The target is the methylated-DNA-[protein]-cysteine S-methyltransferase DNA binding domain-containing protein from a Gemmatimonadaceae bacterium.

Target sequence, possibly one domain of the protein: MPDHTVDSILDTLATQRQRATYAAVAGVVNTAPRTLMQGRPRDPHHSWIVSKRTGQPTGYPDDQVAAELTERPEILGSREELLTWLSQVQ

Starting nanobody, numbered sequentially rather than by an antibody scheme: QVKLQESGGGLVQPGGSLRLSCASSVPISSNWYMGWYRQAPGKQRELVAGIFVSGRTNYADSVKGRFTISRDDAKNTVFLQMNSLTTEDTAVYYCNAKDFVRNRQEDYWGQGTQVTVSS

Folding the sequences together gives this model.
């Protein structure tokens, strides 16, 4: 069984003010990037998962992106990077 | 506690090269990300180059193609090769490592090394 869910990853990313790409998160939770956020609200809490190309969450109104979104310029871009990062948070 | 020591800065003519080193007091494999930042007088500190423990790198647009970050885990050292330097690269360069303290992501910084590009 996976140790991480989309919700648990989002809680950690938001707490740490750290972006990760759709591909990185989808890789950890074993789902497709395109459907990863289906049915989830577009609000600041959910804005930490971003497009690799733009560094921004897809389809969010400007006022629904976290104000601190780009404080950290690096973005976790792969399953392996995100898993390593999650293991070090503990 | 992580201690970072930069070396390799100095004065160089435009078009020249420098290689910066950052020695760590702990294994660099224990940090998920390390990087070089720089700060010129009157400007905000900016990321220049970073490297993940995986070896993947990222660069500021202004240095892409001219600078190369690399790591040597056996030596606990991260390097920045800087080629084709211009006066706009003049800054204090800081080594950075990212770790976690009390479940919060924190930055560790070296004291910095001055790079001056002038004719």
């Amino acid at each position: 069984m996976p140790d991480h869910t989309v919700d648990s990853i989002l809680d950690t990313l938001a707490t740490q003010r750290q972006r990760a790409t759709y591909a990185a998160v989808a890789g950890v939770v074993n789902t497709a990037p395109r459907t990863l956020m289906q049915g989830r609200p577009r609000d600041p809490h959910h804005s930490w998962i971003v497009s690799k190309r733009t560094g921004q969450p897809t389809g969010y109104p400007d006022d629904q992106v976290a104000a601190e979104l780009t404080e950290r310029p690096e973005i976790l871009g792969s399953r392996e990077e995100l898993l390593t990062w999650l293991s070090q948070v503990q | 506690q992580v201690k970072l020591q930069e070396s390799g800065g100095g004065l160089v003519q435009p078009g020249g090269s420098l290689r910066l080193s950052c020695a760590s007091s702990v294994p660099i494999s224990s940090n998920w990300y390390m990087g070089w930042y720089r700060q010129a007088p009157g400007k905000q500190r900016e990321l220049v180059a970073g490297i993940f423990v995986s070896g993947r790198t990222n660069y500021a647009d202004s240095v892409k193609g001219r600078f190369t970050i690399s790591r040597d885990d056996a030596k606990n050292t991260v390097f920045l090769q800087m080629n084709s330097l211009t006066t706009e690269d003049t800054a204090v360069y800081y080594c950075n490592a990212k770790d976690f303290v009390r479940n919060r992501q924190e930055d560790y910084w070296g004291q910095g090394t001055q790079v001056t590009v002038s004719s």

All structures and binding effects described here are computed, and none has been measured.

The first candidate changes the binder's N to I at position 31, in CDR1, and is predicted to improve binding. N31 only grazes the target's Q88, and I31 has no consistent contact, so the benefit appears indirect. The binder's S30 gains a backbone hydrogen bond to target Q88, its F52 reaches target I75, and its K98 forms a salt bridge with target E74, although its R56 loses packing against target E81. This candidate becomes the parent, the design on which further replacements are made.

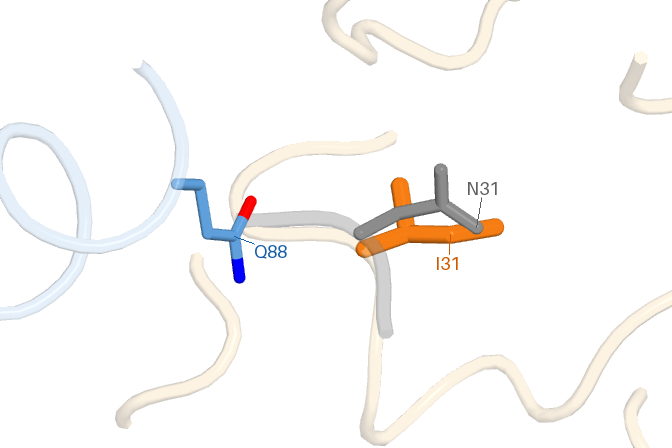
N to I at position 31 near target Q88, with the old side chain gray, the new one orange and target residues blue. These views use one predicted model apiece and draw its polar contacts as dashes; the description keeps to bonds found in a majority of the models.

Replacing F with Y at position 100, in CDR3, is predicted to impair binding severely. The parent's F100 nestles among the target's helical residues Q16, W85, Q88 and V89. With tyrosine the complex cannot be modelled confidently, so the site may have no room or partner for a hydroxyl.

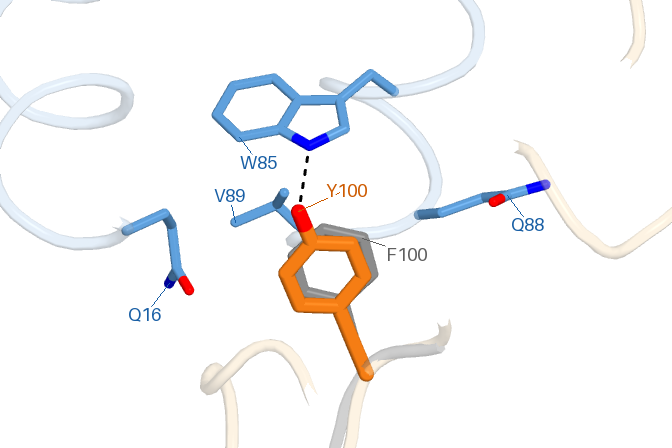
F to Y at position 100, with target Q16, W85, Q88 and V89.

F to L at position 100 also brings a large predicted impairment of binding. No reliable pose emerges. Leucine is hydrophobic but smaller and not flat, which suggests that the patch around target W85 needs phenylalanine's shape as well as its nonpolar character.

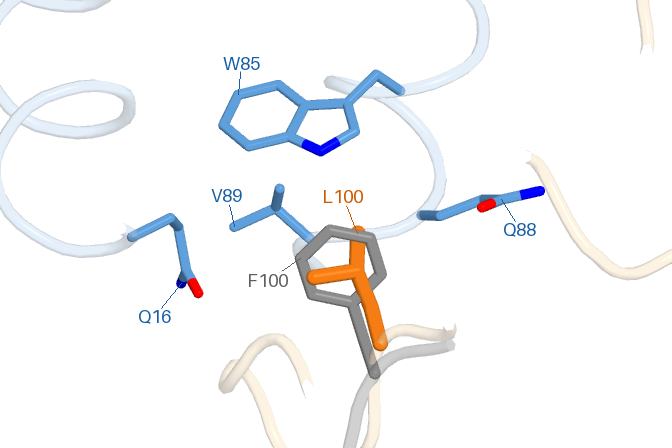
F to L at position 100, with target Q16, W85, Q88 and V89.

With F to H at position 52, in CDR2, binding is predicted to be much weaker. The binder's F52 lies against target I75 and E81, whereas histidine keeps only E81. Its smaller, more polar ring probably covers this surface less well.

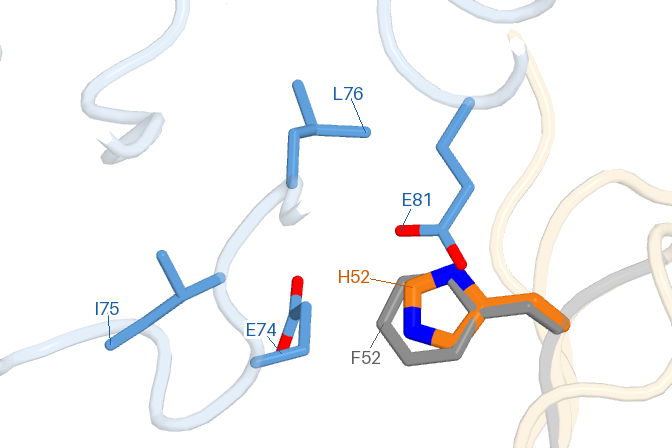
F to H at position 52, with target E74, I75, L76 and E81.

The next candidate, R to L at position 56 in CDR2, is predicted to impair binding sharply. Arginine hydrogen-bonds to the backbone of target I75 and pairs with the charge of target E81. Leucine can do neither and merely rests against the acidic E80 and E81. The pose shifts too: the binder's W32 and Y33 leave target E74, and a new hydrogen bond to it from framework Y37 does not compensate.

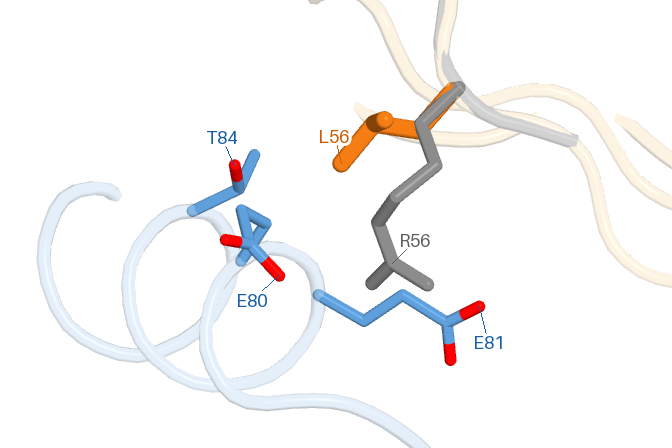
R to L at position 56, with target E80, E81 and T84 and the old binder overlaid on the new pose.

Changing R to F at position 104, in CDR3, is predicted to impair binding. The parent's arginine hydrogen-bonds to the backbone of target T15, while phenylalanine only brushes target T15 and Q16. A polar contact is apparently given up for very little packing.

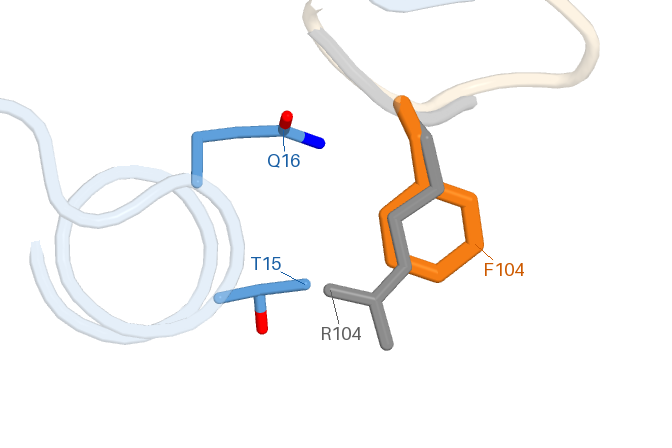
R to F at position 104, with target T15 and Q16.

A large impairment of binding is predicted for Q to W at position 105, in CDR3. The binder's Q105 makes backbone hydrogen bonds with target Q16 and R72, hydrogen-bonds to Q18 and W85, and leans on R72. Tryptophan yields no trustworthy pose, plausibly because its bulk cannot fit this polar network.

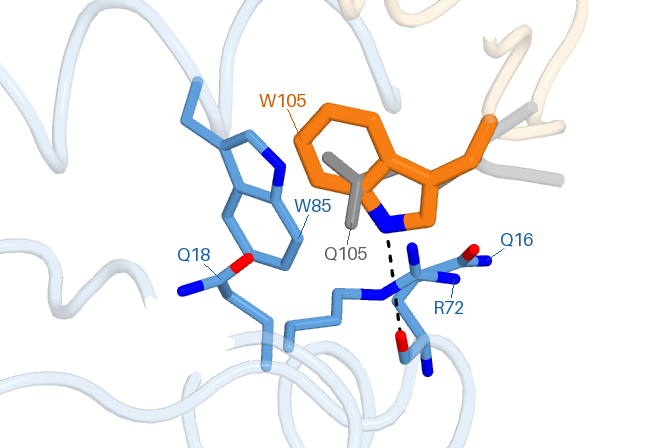
Q to W at position 105, with target Q16, Q18, R72 and W85.

K to R at position 98, in CDR3, is predicted to impair binding heavily. Both residues form a salt bridge with target E74 and sit near the like charge of target R72, so their own contacts do not explain the difference. The broader arginine tip may disturb its surroundings, since backbone hydrogen bonds from binder S30 to target Q88 and from binder Q105 to target R72 disappear.

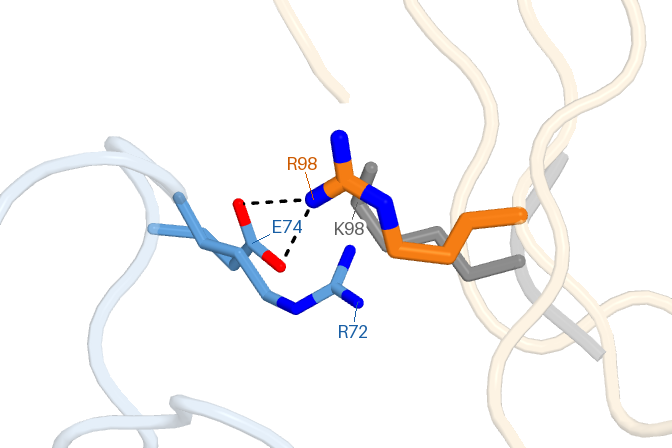
K to R at position 98, with target R72 and E74.

The candidate with N to W at position 103, in CDR3, is predicted to impair binding. Either residue makes a backbone hydrogen bond with target Q16, and the large ring adds no lasting contact. The nearby binder Q105 loses its backbone bond to target R72, though that alone may not account for the result.

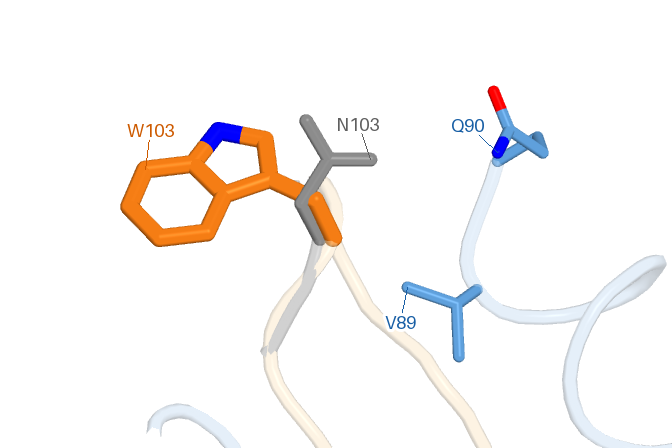
N to W at position 103, with target V89 and Q90.

For Q to Y at position 105, the prediction is greatly impaired binding. As with tryptophan, the binder cannot be placed with confidence. Tyrosine can hydrogen-bond, but its rigid ring probably cannot reproduce the way glutamine's amide meets target Q18 and W85.

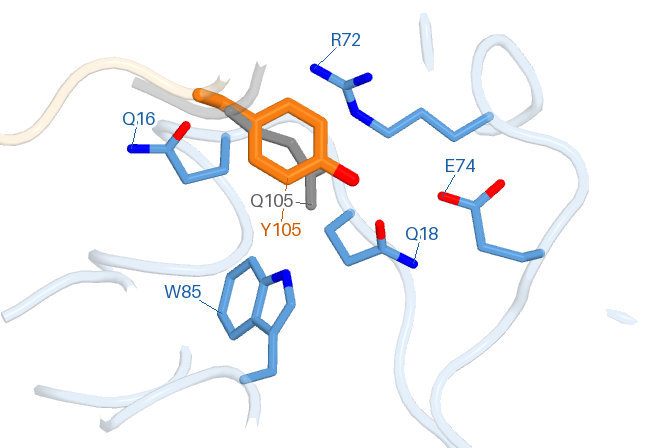
Q to Y at position 105, with target Q16, Q18, R72, E74 and W85.

S to I at position 54, in CDR2, leaves predicted binding about the same. Serine's hydrogen bond to target E81 gives way to packing against E80 and E81, while the binder's F52 loses touch with target I75. The gains and losses seem to cancel, and the parent keeps serine.

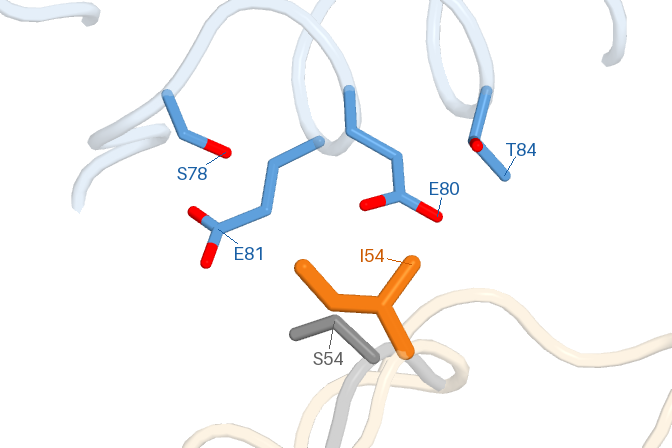
S to I at position 54, with target S78, E80, E81 and T84.

Exchanging D for R at position 99, in CDR3, is predicted to impair binding drastically. Aspartate only skims target Q88 and arginine holds no persistent contact, so direct contacts offer no explanation. A long, positive side chain between the binder's K98 and F100 might unsettle the loop.

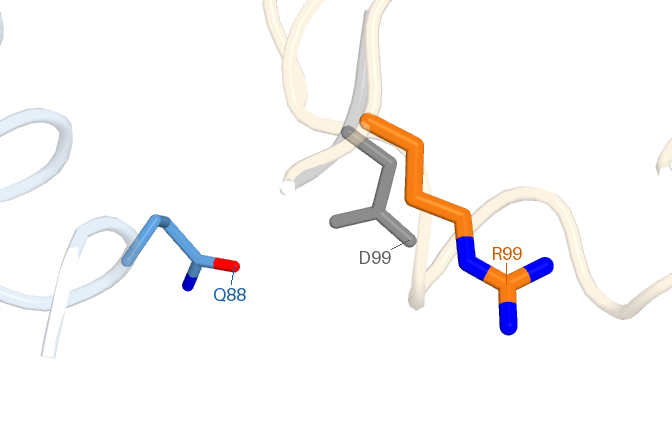
D to R at position 99, with target Q88.

D to G at position 99 is predicted to improve binding. Glycine makes no stable target contact either, and the binder's Q105 even loses its backbone bond to target R72. Since arginine also removes the negative charge yet fares poorly, glycine's small size or backbone freedom is the likelier cause. This candidate becomes the parent, carrying I31 and G99.

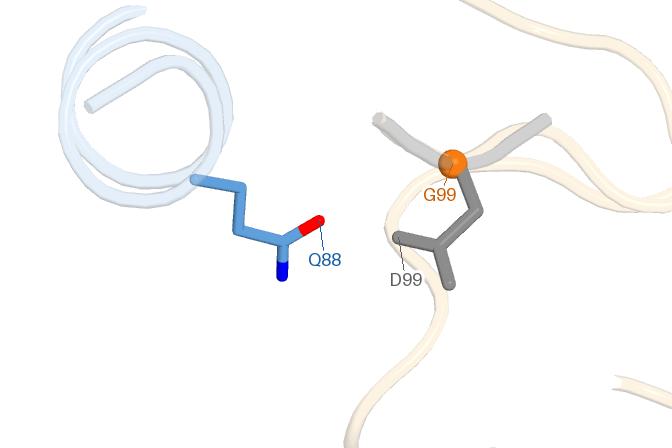
D to G at position 99, with target Q88.

On this parent, Q to W at position 105 is again predicted to impair binding severely. Glutamine still hydrogen-bonds with target Q16, Q18 and W85 and rests against R72, and tryptophan again leaves the pose unresolved. The binder's G99 evidently does not make a ring acceptable here.

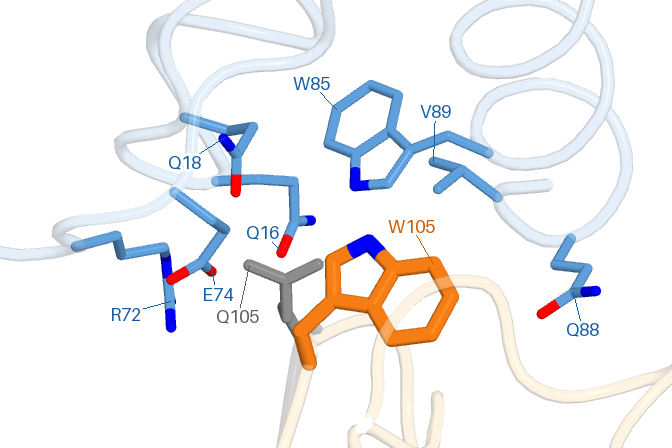
Q to W at position 105, with target Q16, Q18, R72, E74, W85, Q88 and V89.

Improved binding is predicted for F to Y at position 52. Phenylalanine contacts target I75, L76 and E81. Tyrosine stays against E81 and trades the other packing for a hydrogen bond to the I75 backbone, presumably through its hydroxyl. The binder's W32 now reaches target Q18 and T84 and swaps packing with Q88 for a backbone hydrogen bond. Binder K98 is no longer close to target R72, and framework L47 leaves target P73. Y52 joins I31 and G99 in the new parent.

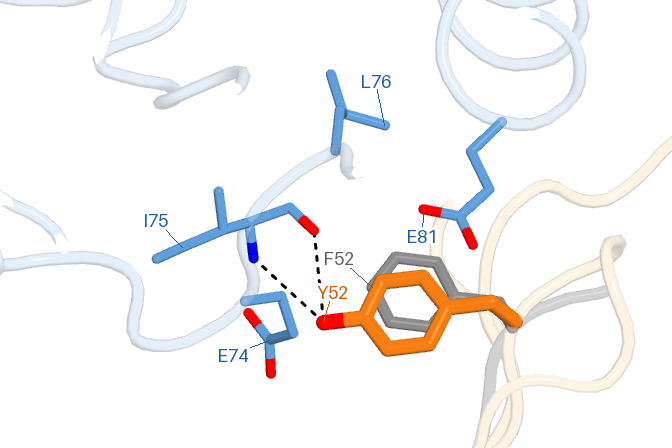
F to Y at position 52, with target E74, I75, L76 and E81.

S to R at position 30, in CDR1, is predicted to make little difference to binding. Both side chains only lightly touch target T84 and Q88, so the added length and charge seem to find no partner. The parent is retained.

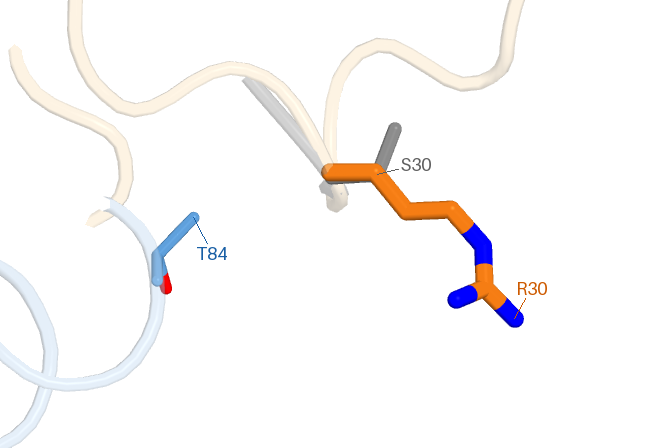
S to R at position 30, with target T84.

A candidate with K to L at position 98 is predicted to impair binding substantially. Lysine has a salt bridge with target E74 and a backbone hydrogen bond with target Q88, while leucine simply lies against E74. The binder's W32 also loses its contacts with target T84 and Q88, and small gains elsewhere do not offset this. Together with the arginine result, this suggests that both charge and shape matter.

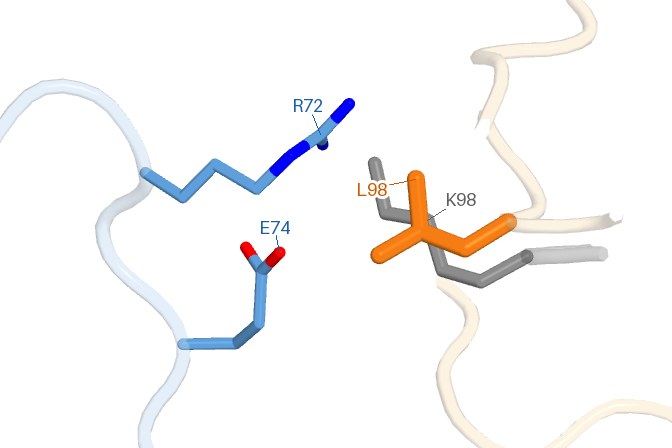
K to L at position 98, with target R72 and E74.

Predicted binding is badly impaired by R to Y at position 56. No dependable pose is found once arginine's links to the target's I75 backbone and E81 are removed. Tyrosine, like leucine, is uncharged, which supports the inference that this acidic region favors a positive partner.

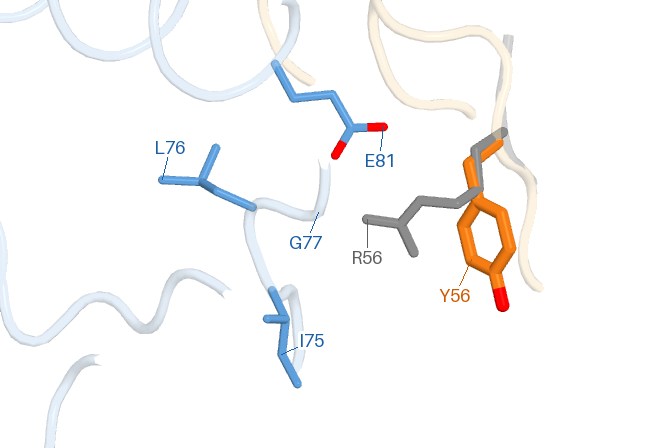
R to Y at position 56, overlaid on the parent's pose, with target I75, L76, G77 and E81.

Y to Q at position 52 is predicted to impair binding greatly. Glutamine keeps both the hydrogen bond to the target's I75 backbone and the contact with E81, so that bond is not enough. The binder's V53 loses target E80 and E81, and its W32 loses target T84. A six-membered ring, which histidine also lacks, may be what keeps these binder residues seated.

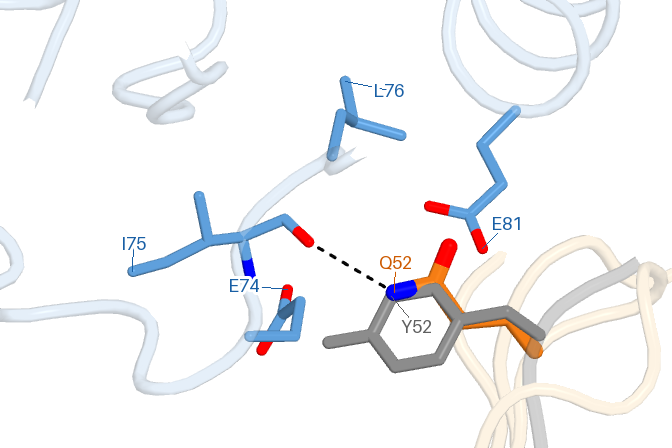
Y to Q at position 52, with target E74, I75, L76 and E81.

The best design carries N to I at position 31, F to Y at position 52 and D to G at position 99. It has a confidently modelled interface and is predicted to bind far better than the starting nanobody.

Final sequence: QVKLQESGGGLVQPGGSLRLSCASSVPISSIWYMGWYRQAPGKQRELVAGIYVSGRTNYADSVKGRFTISRDDAKNTVFLQMNSLTTEDTAVYYCNAKGFVRNRQEDYWGQGTQVTVSS

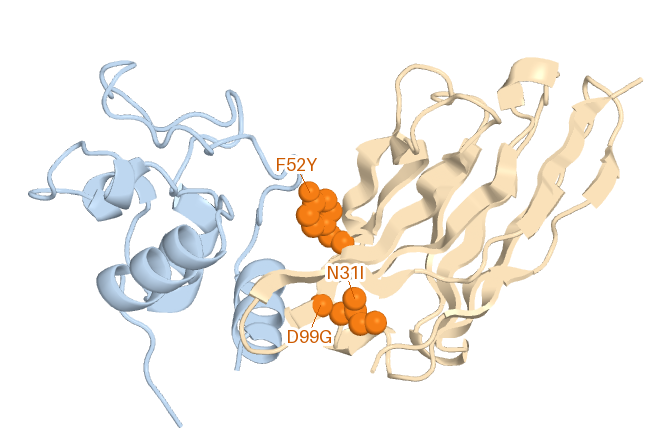
The final complex, with the target pale blue, the binder pale orange and the side chains that differ from the start as orange spheres.

Against this target, the predictions favor aromatic packing around W85 combined with precisely placed polar contacts. The binder's F100 covers target Q16, W85, Q88 and V89, and neither tyrosine nor leucine can stand in for it. The binder's Q105 supplies a compact amide for target Q18 and W85. Binder W32, which is never varied, spans the target's E74 and L76 loop residues and the helix bearing T84 and W85.

The acidic side of the target favors lysine at binder position 98 for E74 and arginine at binder position 56 for E81. Binder position 52 does best with tyrosine, which offers both a ring and a hydrogen bond to the target's I75 backbone. Isoleucine at binder position 31 and glycine at 99 appear to help indirectly, while binder positions 30 and 54 tolerate the replacements tried.

The predictions argue against aromatic side chains at binder positions 103, 104 and 105, uncharged replacements at 56 and 98, histidine or glutamine at 52, and arginine at 98 or 99.